Minibinder variants against a Triticeae 3'-5' exonuclease domain-containing protein

The target is a 3'-5' exonuclease domain-containing protein from Triticeae.

Target sequence: ESCLPPRRTGIQPAAAPHRNPAFAASKMARQPPPKDERPYHFDAQGIDIKATVTTQASTVEAWISRVWASYLRDADEKLVGLDTEFTNAVFGKRQKDLPKEQKQRAAVLQLCVANECLVYHIVHARHVPAMLRRFLADRDIVFCGAGIKQDQDMLGYYGLNIASSFDLQERVEVPKNVCSKPTPSLIDLSNYLLGTKFSKDGECDKLRRSGWGVFPLTLERIRYAAVDARLSFEVARRHFRSGCYDRPGDRLNFAVI

Starting binder: MTKAEEFLEYLRQALEALESGELSWEEVLFSATVFAQEEFEDEEDEKLYEEVKKELLEKIANQ

The two are predicted to dock like this:
Amino acid sequence: ESCLPPRRTGIQPAAAPHRNPAFAASKMARQPPPKDERPYHFDAQGIDIKATVTTQASTVEAWISRVWASYLRDADEKLVGLDTEFTNAVFGKRQKDLPKEQKQRAAVLQLCVANECLVYHIVHARHVPAMLRRFLADRDIVFCGAGIKQDQDMLGYYGLNIASSFDLQERVEVPKNVCSKPTPSLIDLSNYLLGTKFSKDGECDKLRRSGWGVFPLTLERIRYAAVDARLSFEVARRHFRSGCYDRPGDRLNFAVI
Amino acid sequence: MTKAEEFLEYLRQALEALESGELSWEEVLFSATVFAQEEFEDEEDEKLYEEVKKELLEKIANQ
């Protein structure tokens, strides 16, 4: 499993309070948009990402319906990039007595189809929608991620089961002269298959594997979470050679490579 | 920014989400607990968390 963030493109979305994306997008603040209505837009080395961030079941359902209608229903292979971010934090008097495996769970679930990424802050959800449970349990949908068995384990806390998965680290090969590791990271796979130039740098160290249960997610954490799921999708569809997810103007289209 | 200052800023934002209906009191407490468990290291910070926890638990009990 790799959670390393990509290098910034030199344009940082306004994560600080002084550059609220909703304010920047408003033409004439007639009325502020409802929270969670406007997706975040990121670019990671020319890879476009539209991230929907939410704690709300209705937003999750809308996202699933949209990617189904736009991509999955008619796709030859129904592919979804999947990643999670973990928390070890538990609330209760006896939590320190629990085995580590029973304390750790997904704080964030990310799903990605084409450029559409859901960043679901599931640890703060009042309930997990049945539509999400059915989506993950659909045997016709292949959920792709690096080290995805760990992600499945962390989703078990919520009663969620991934019926069909594809582990990118186990199944996608990289030539030894490109990556000498016995198990290439998601970053290694991305660099080889997509031509990206991600590296382990100071941004990775700053986005520690903690804080994912804290509300709200910062812009940096949202970007970090969305990028991994987006890369998982693109690596997967390159492995499967799936062109049905091409989008007008997308540099990663199979139609032009 | 100190860890205590970060904690209070996250708490403030969680309380705004409570007012809007996005979070419950239990979720505010959970978010604060996550921060303290993962970020606080010294005794003064832990005391801050314990005082906040006590107040939030009283809110939960009275709802």

All structures and binding effects here come from computation, not measurement.

The first variant, Glu38Asp, is predicted to reduce affinity. In the binder's second helix, Glu38 hydrogen-bonds to target Thr87 and the Gly211 backbone and rests against Ser210. Aspartate keeps Thr87 but trades the other two for the target's Asn88 backbone. The binder shifts, and its Tyr10 and Gln13 leave target Pro216. The shorter side chain may be unable to span the same site. The starting design remains the baseline.

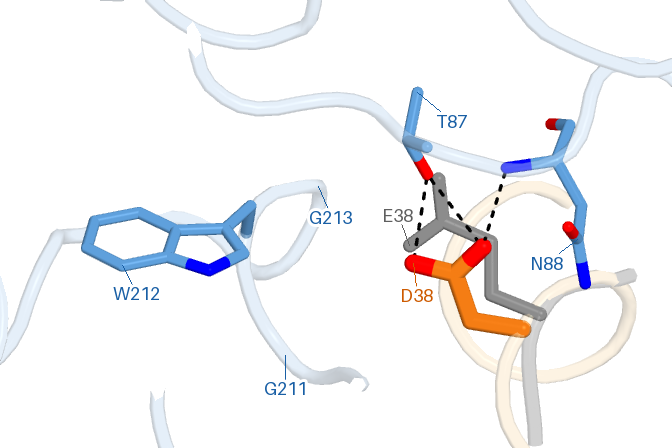
Glu38Asp near target Thr87, Asn88 and Gly211, with the old side chain overlaid in gray, the new one in orange and target residues in blue. Dashes in these pictures mark polar contacts in a single prediction; a bond that most other predictions lack is treated as absent in the text.

For Gln37Met, the predicted call is enhanced binding. Gln37, in the binder's second helix, lies against target Ala89 and hydrogen-bonds to the Val90 backbone, whereas methionine only grazes Val90 and Gln95. As the pose adjusts, binder Glu22 settles against target Thr55, while binder Leu29 and Val34 lose contact with target Phe91 and Ala89, respectively. These contacts do not readily explain the gain. Gln37Met joins the baseline.

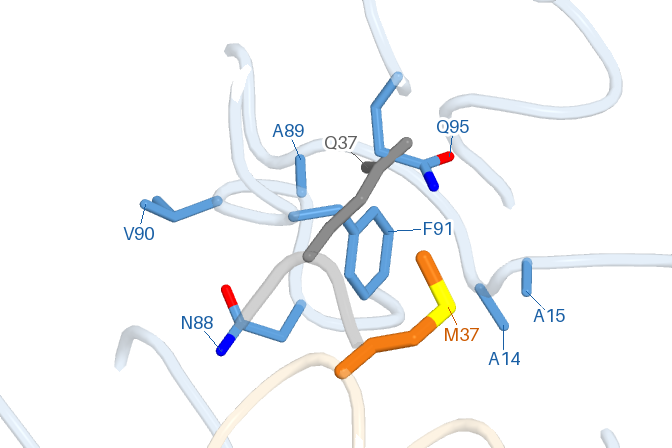
Gln37Met with target Ala89, Val90, Phe91 and Gln95.

The Ser31Ile variant looks, in the model, like a far worse binder than the baseline. Ser31, in the binder's second helix, hydrogen-bonds to the backbone of target Phe215. With isoleucine, no reliable bound arrangement emerges. The site probably suits a small hydroxyl-bearing residue, and isoleucine adds branched bulk that cannot make the bond.

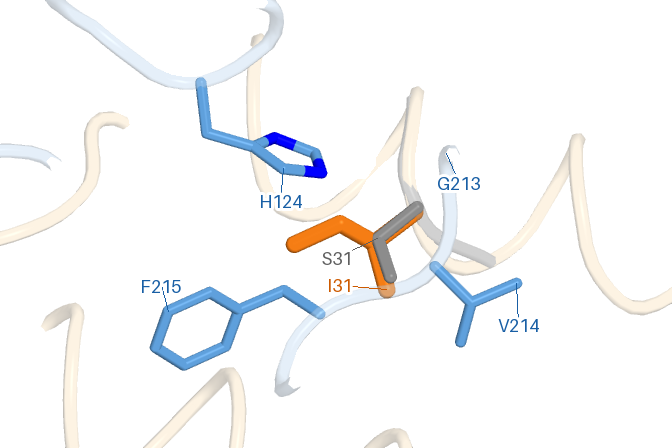
Ser31Ile overlaid on the baseline pose, near target Val214 and Phe215.

Introduce Ser20His and the result is essentially no shift in predicted binding. Ser20, in the binder's first helix, has no stable target partner. Histidine reaches target Lys35, but binder Glu22 loses its hydrogen bond and packing with target Thr55. The gain and loss may cancel, or both may matter little. The baseline keeps serine.

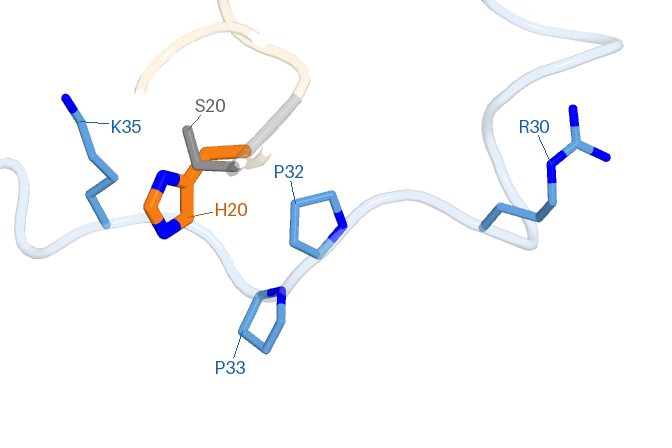
Ser20His with target Pro32, Pro33 and Lys35.

With Leu23Phe on the binder, computed affinity falls far below the baseline. Leu23, in the loop between the binder's first two helices, nestles against target His124 and Phe215, and its backbone hydrogen-bonds to Arg126. The phenylalanine variant cannot be placed on the target with confidence. Both residues are hydrophobic, so the likely problem is fitting a larger, rigid ring into this space.

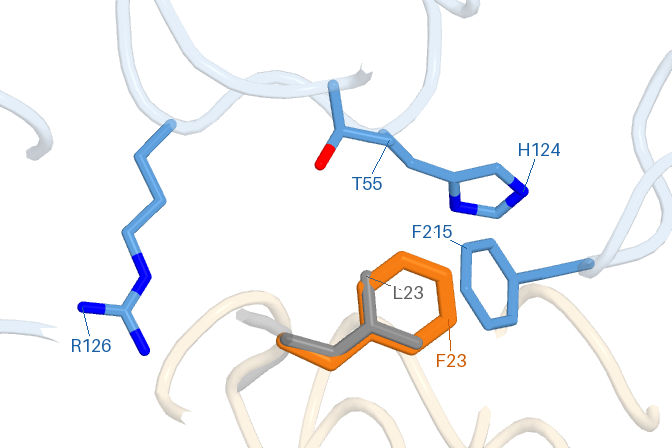
Leu23Phe overlaid on the baseline pose, near target His124, Arg126 and Phe215.

In the modelled complex, Glu22Asp binds far less favorably than the baseline. From the same binder loop, Glu22 forms a salt bridge with target Lys35, hydrogen-bonds to Thr55 and lies against Phe215. Aspartate preserves the charge, yet leaves the binding mode uncertain. Charge alone is apparently not enough, and a carboxylate held closer to the backbone may suit this loop poorly.

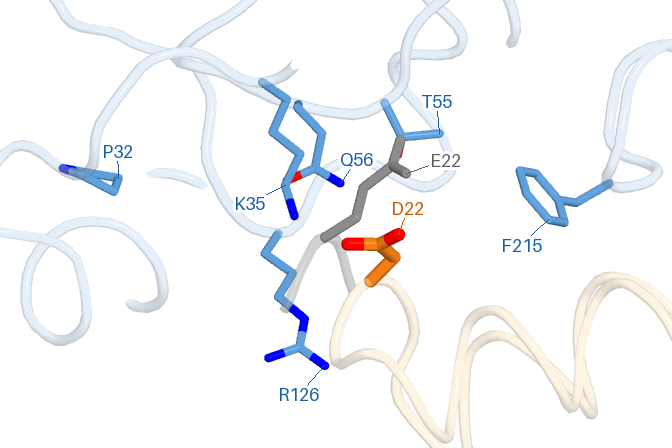
Glu22Asp with target Lys35, Thr55 and Phe215.

Phe30Gln is predicted to be strongly affinity-reducing. In the baseline, Phe30 projects from the binder's second helix onto target Arg105 and Val123. The glutamine variant yields no dependable pose. A flexible polar amide is probably a poor substitute for a broad aromatic surface against the target's valine.

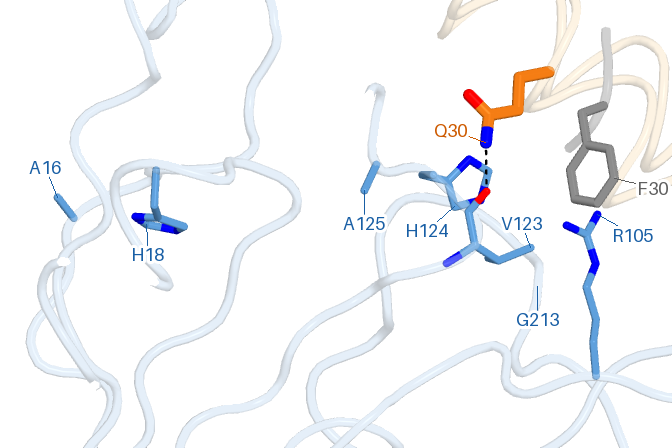
Phe30Gln with target Arg105, Val123 and His124.

For Ser31Asp, the predicted call is greatly reduced binding. The binder serine that bonds to the target's Phe215 backbone is replaced again, and again the complex is unresolved. Aspartate is polar, but its charged side chain cannot donate a hydrogen bond and is costly to bury. Together with isoleucine, it suggests a need for something small and uncharged that can bond to the backbone. The baseline still carries only Gln37Met.

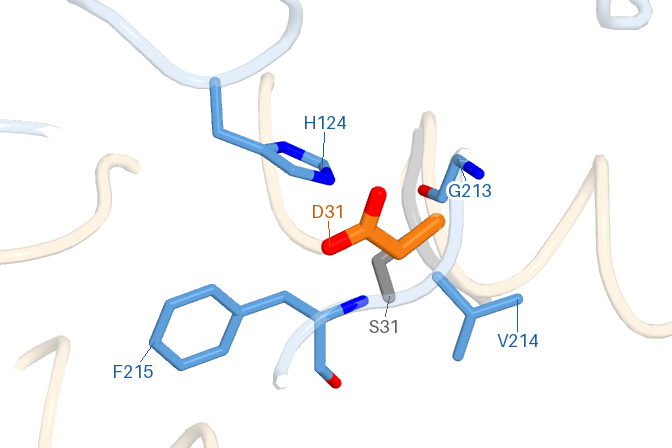
Ser31Asp overlaid on the baseline pose, near target Gly213, Val214 and Phe215.

The Glu46Leu variant looks like a far better binder than the baseline in the predictions. Position 46 lies in the binder's third helix, and neither residue makes lasting contact with the target. The pose changes, however: binder Thr33 and Val34 meet target Phe91, while the backbone of binder Leu23 loses its bond to target Arg126. The benefit is presumably indirect, perhaps through leucine stabilizing the helical bundle, though the contacts do not establish this. Glu46Leu is carried forward.

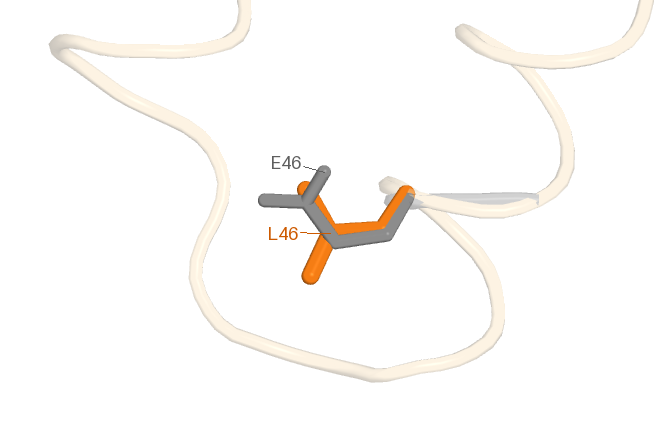
Glu46Leu with the old binder overlaid on the new pose and no target residue near enough to draw.

Introduce Glu27Ser and predicted binding improves. Both residues touch target His124 from the binder's second helix. With serine, the binder repositions and its Leu23 backbone regains the hydrogen bond to target Arg126. A smaller, neutral side chain may let the neighboring binder loop seat more comfortably. Glu27Ser is added to the baseline.

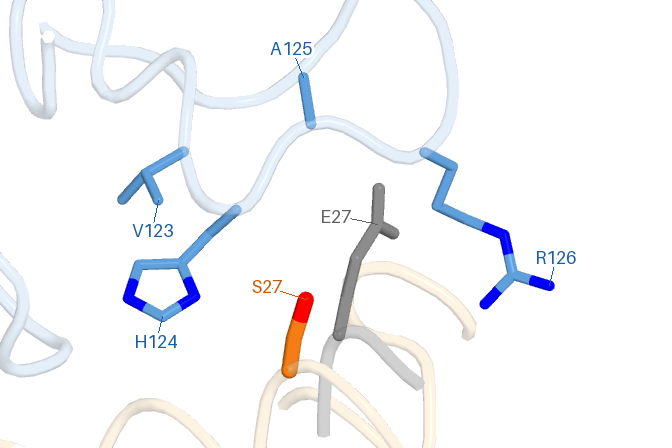
Glu27Ser with target Val123, His124 and Arg126.

With Glu39Asp on the binder, computed affinity roughly matches the baseline. Glu39, in the binder's second helix, forms a salt bridge with target Lys206, while the shorter aspartate finds no regular partner. The accompanying shift also separates binder Lys3 from that same lysine, so relief of a repulsion may offset the lost attraction. Glutamate stays.

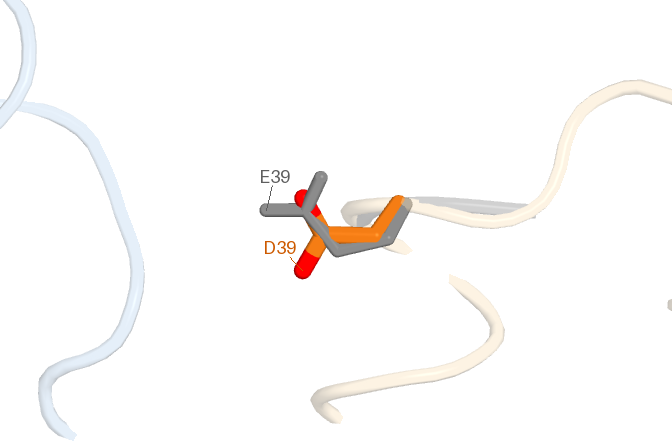
Glu39Asp with the old binder overlaid on the new pose and no target residue within drawing range.

In the modelled complex, Glu22Tyr binds about as favorably as the baseline. Binder Glu22 at this stage hydrogen-bonds to target Thr55 and touches Phe215, without the Lys35 salt bridge. Tyrosine keeps both neighbors, reaches target Lys35, and hydrogen-bonds to Glu37, the Thr55 backbone and, through its own backbone, Gln56. The contacts do not explain why this richer network brings no clear gain. The substitution is not kept.

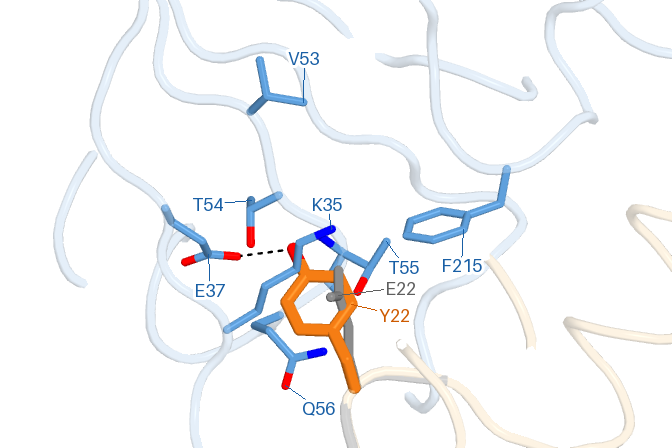
Glu22Tyr, with the old binder overlaid, near target Lys35, Glu37, Thr55, Gln56 and Phe215.

Tyr10Ala is predicted to be roughly affinity-neutral. Tyr10, in the binder's first helix, lies across target Val214, Phe215 and Pro216, which alanine only brushes in a shifted pose. The ring seems dispensable, perhaps because other binder residues hold the same target loop. The baseline is unchanged.

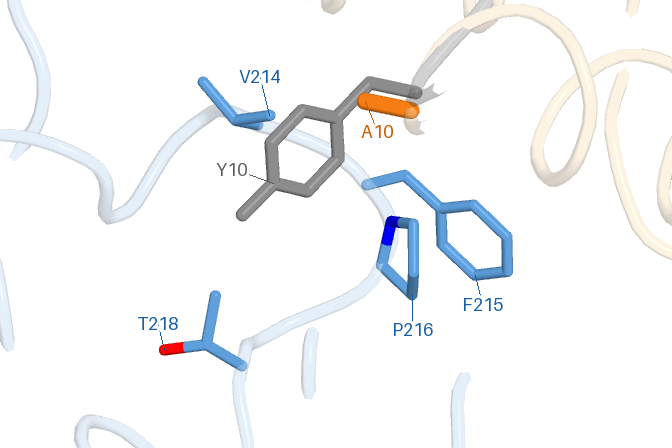
Tyr10Ala with target Val214, Phe215, Pro216 and Thr218.

For Ser24Glu, the predicted call is little effect on binding. Ser24, in the binder loop, hardly reaches target Arg126. Glutamate forms a salt bridge with that arginine, but the pose moves and binder Leu23 loses its backbone bond to it. One polar interaction appears to replace another, and serine is retained.

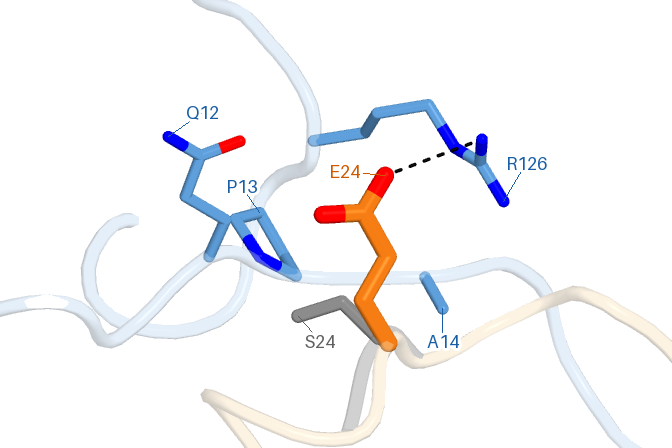
Ser24Glu, with the old binder overlaid, near target Gln12, Pro13, Ala14 and Arg126.

The Glu22Leu variant looks, by computation, like neither a better nor a worse binder than the baseline. Leucine gives up glutamate's contacts with target Thr55 and Phe215, instead resting against Gln56 and bonding to it through the binder backbone. Binder Ser27 also gains a hydrogen bond to target His124. As with tyrosine, negative charge seems unnecessary here. The aspartate penalty may reflect its short, charged side chain, although it arises on an earlier baseline. Glu22 stays in the binder.

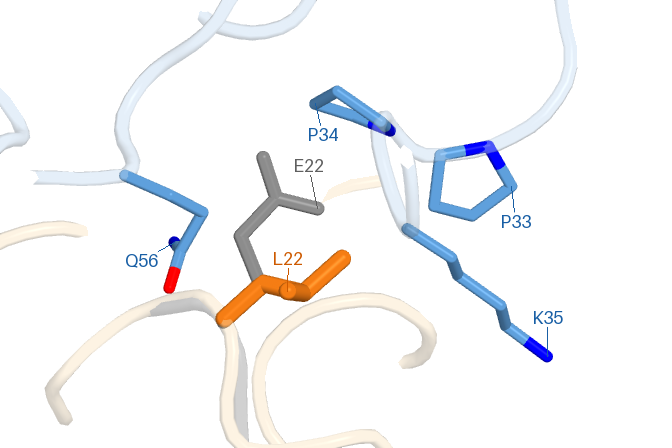
Glu22Leu, with the old binder overlaid, near target Lys35 and Gln56.

The best design overall is Glu27Ser/Gln37Met/Glu46Leu, which is predicted to bind far better than the start and has a confidently modelled interface.

Final binder: MTKAEEFLEYLRQALEALESGELSWESVLFSATVFAMEEFEDEEDLKLYEEVKKELLEKIANQ

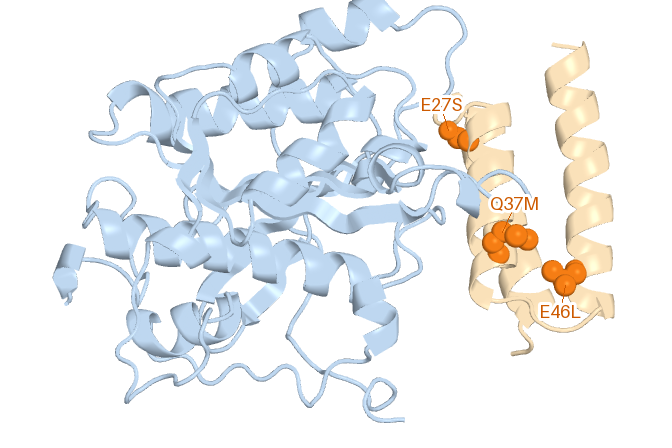
The final complex, with the target in pale blue, the binder in pale orange and the Glu27Ser/Gln37Met/Glu46Leu side chains as orange spheres.

The predictions favor a binder whose second helix and preceding loop fit closely against target Val123, His124 and the loop around Phe215. On the binder, that means leucine at 23 against His124 and Phe215, an aromatic ring at 30 against Val123, and a small hydroxyl at 31 for the Phe215 backbone. Glutamate at 38 supplies the reach to target Ser210 and Gly211. The models also prefer serine at 27, methionine at 37, which lies against target Phe91 in the final pose, and especially leucine at 46, away from the interface.

The substitutions predicted to be worth avoiding are a bulky ring at binder position 23, a polar amide at 30, branched or charged residues at 31, and shortening to aspartate at 22 or 38. Position 22 otherwise accepts glutamate, tyrosine or leucine, and positions 10 and 39 tolerate the smaller residues tried. Added contacts from positions 20, 22 and 24 bring no clear gain in predicted binding.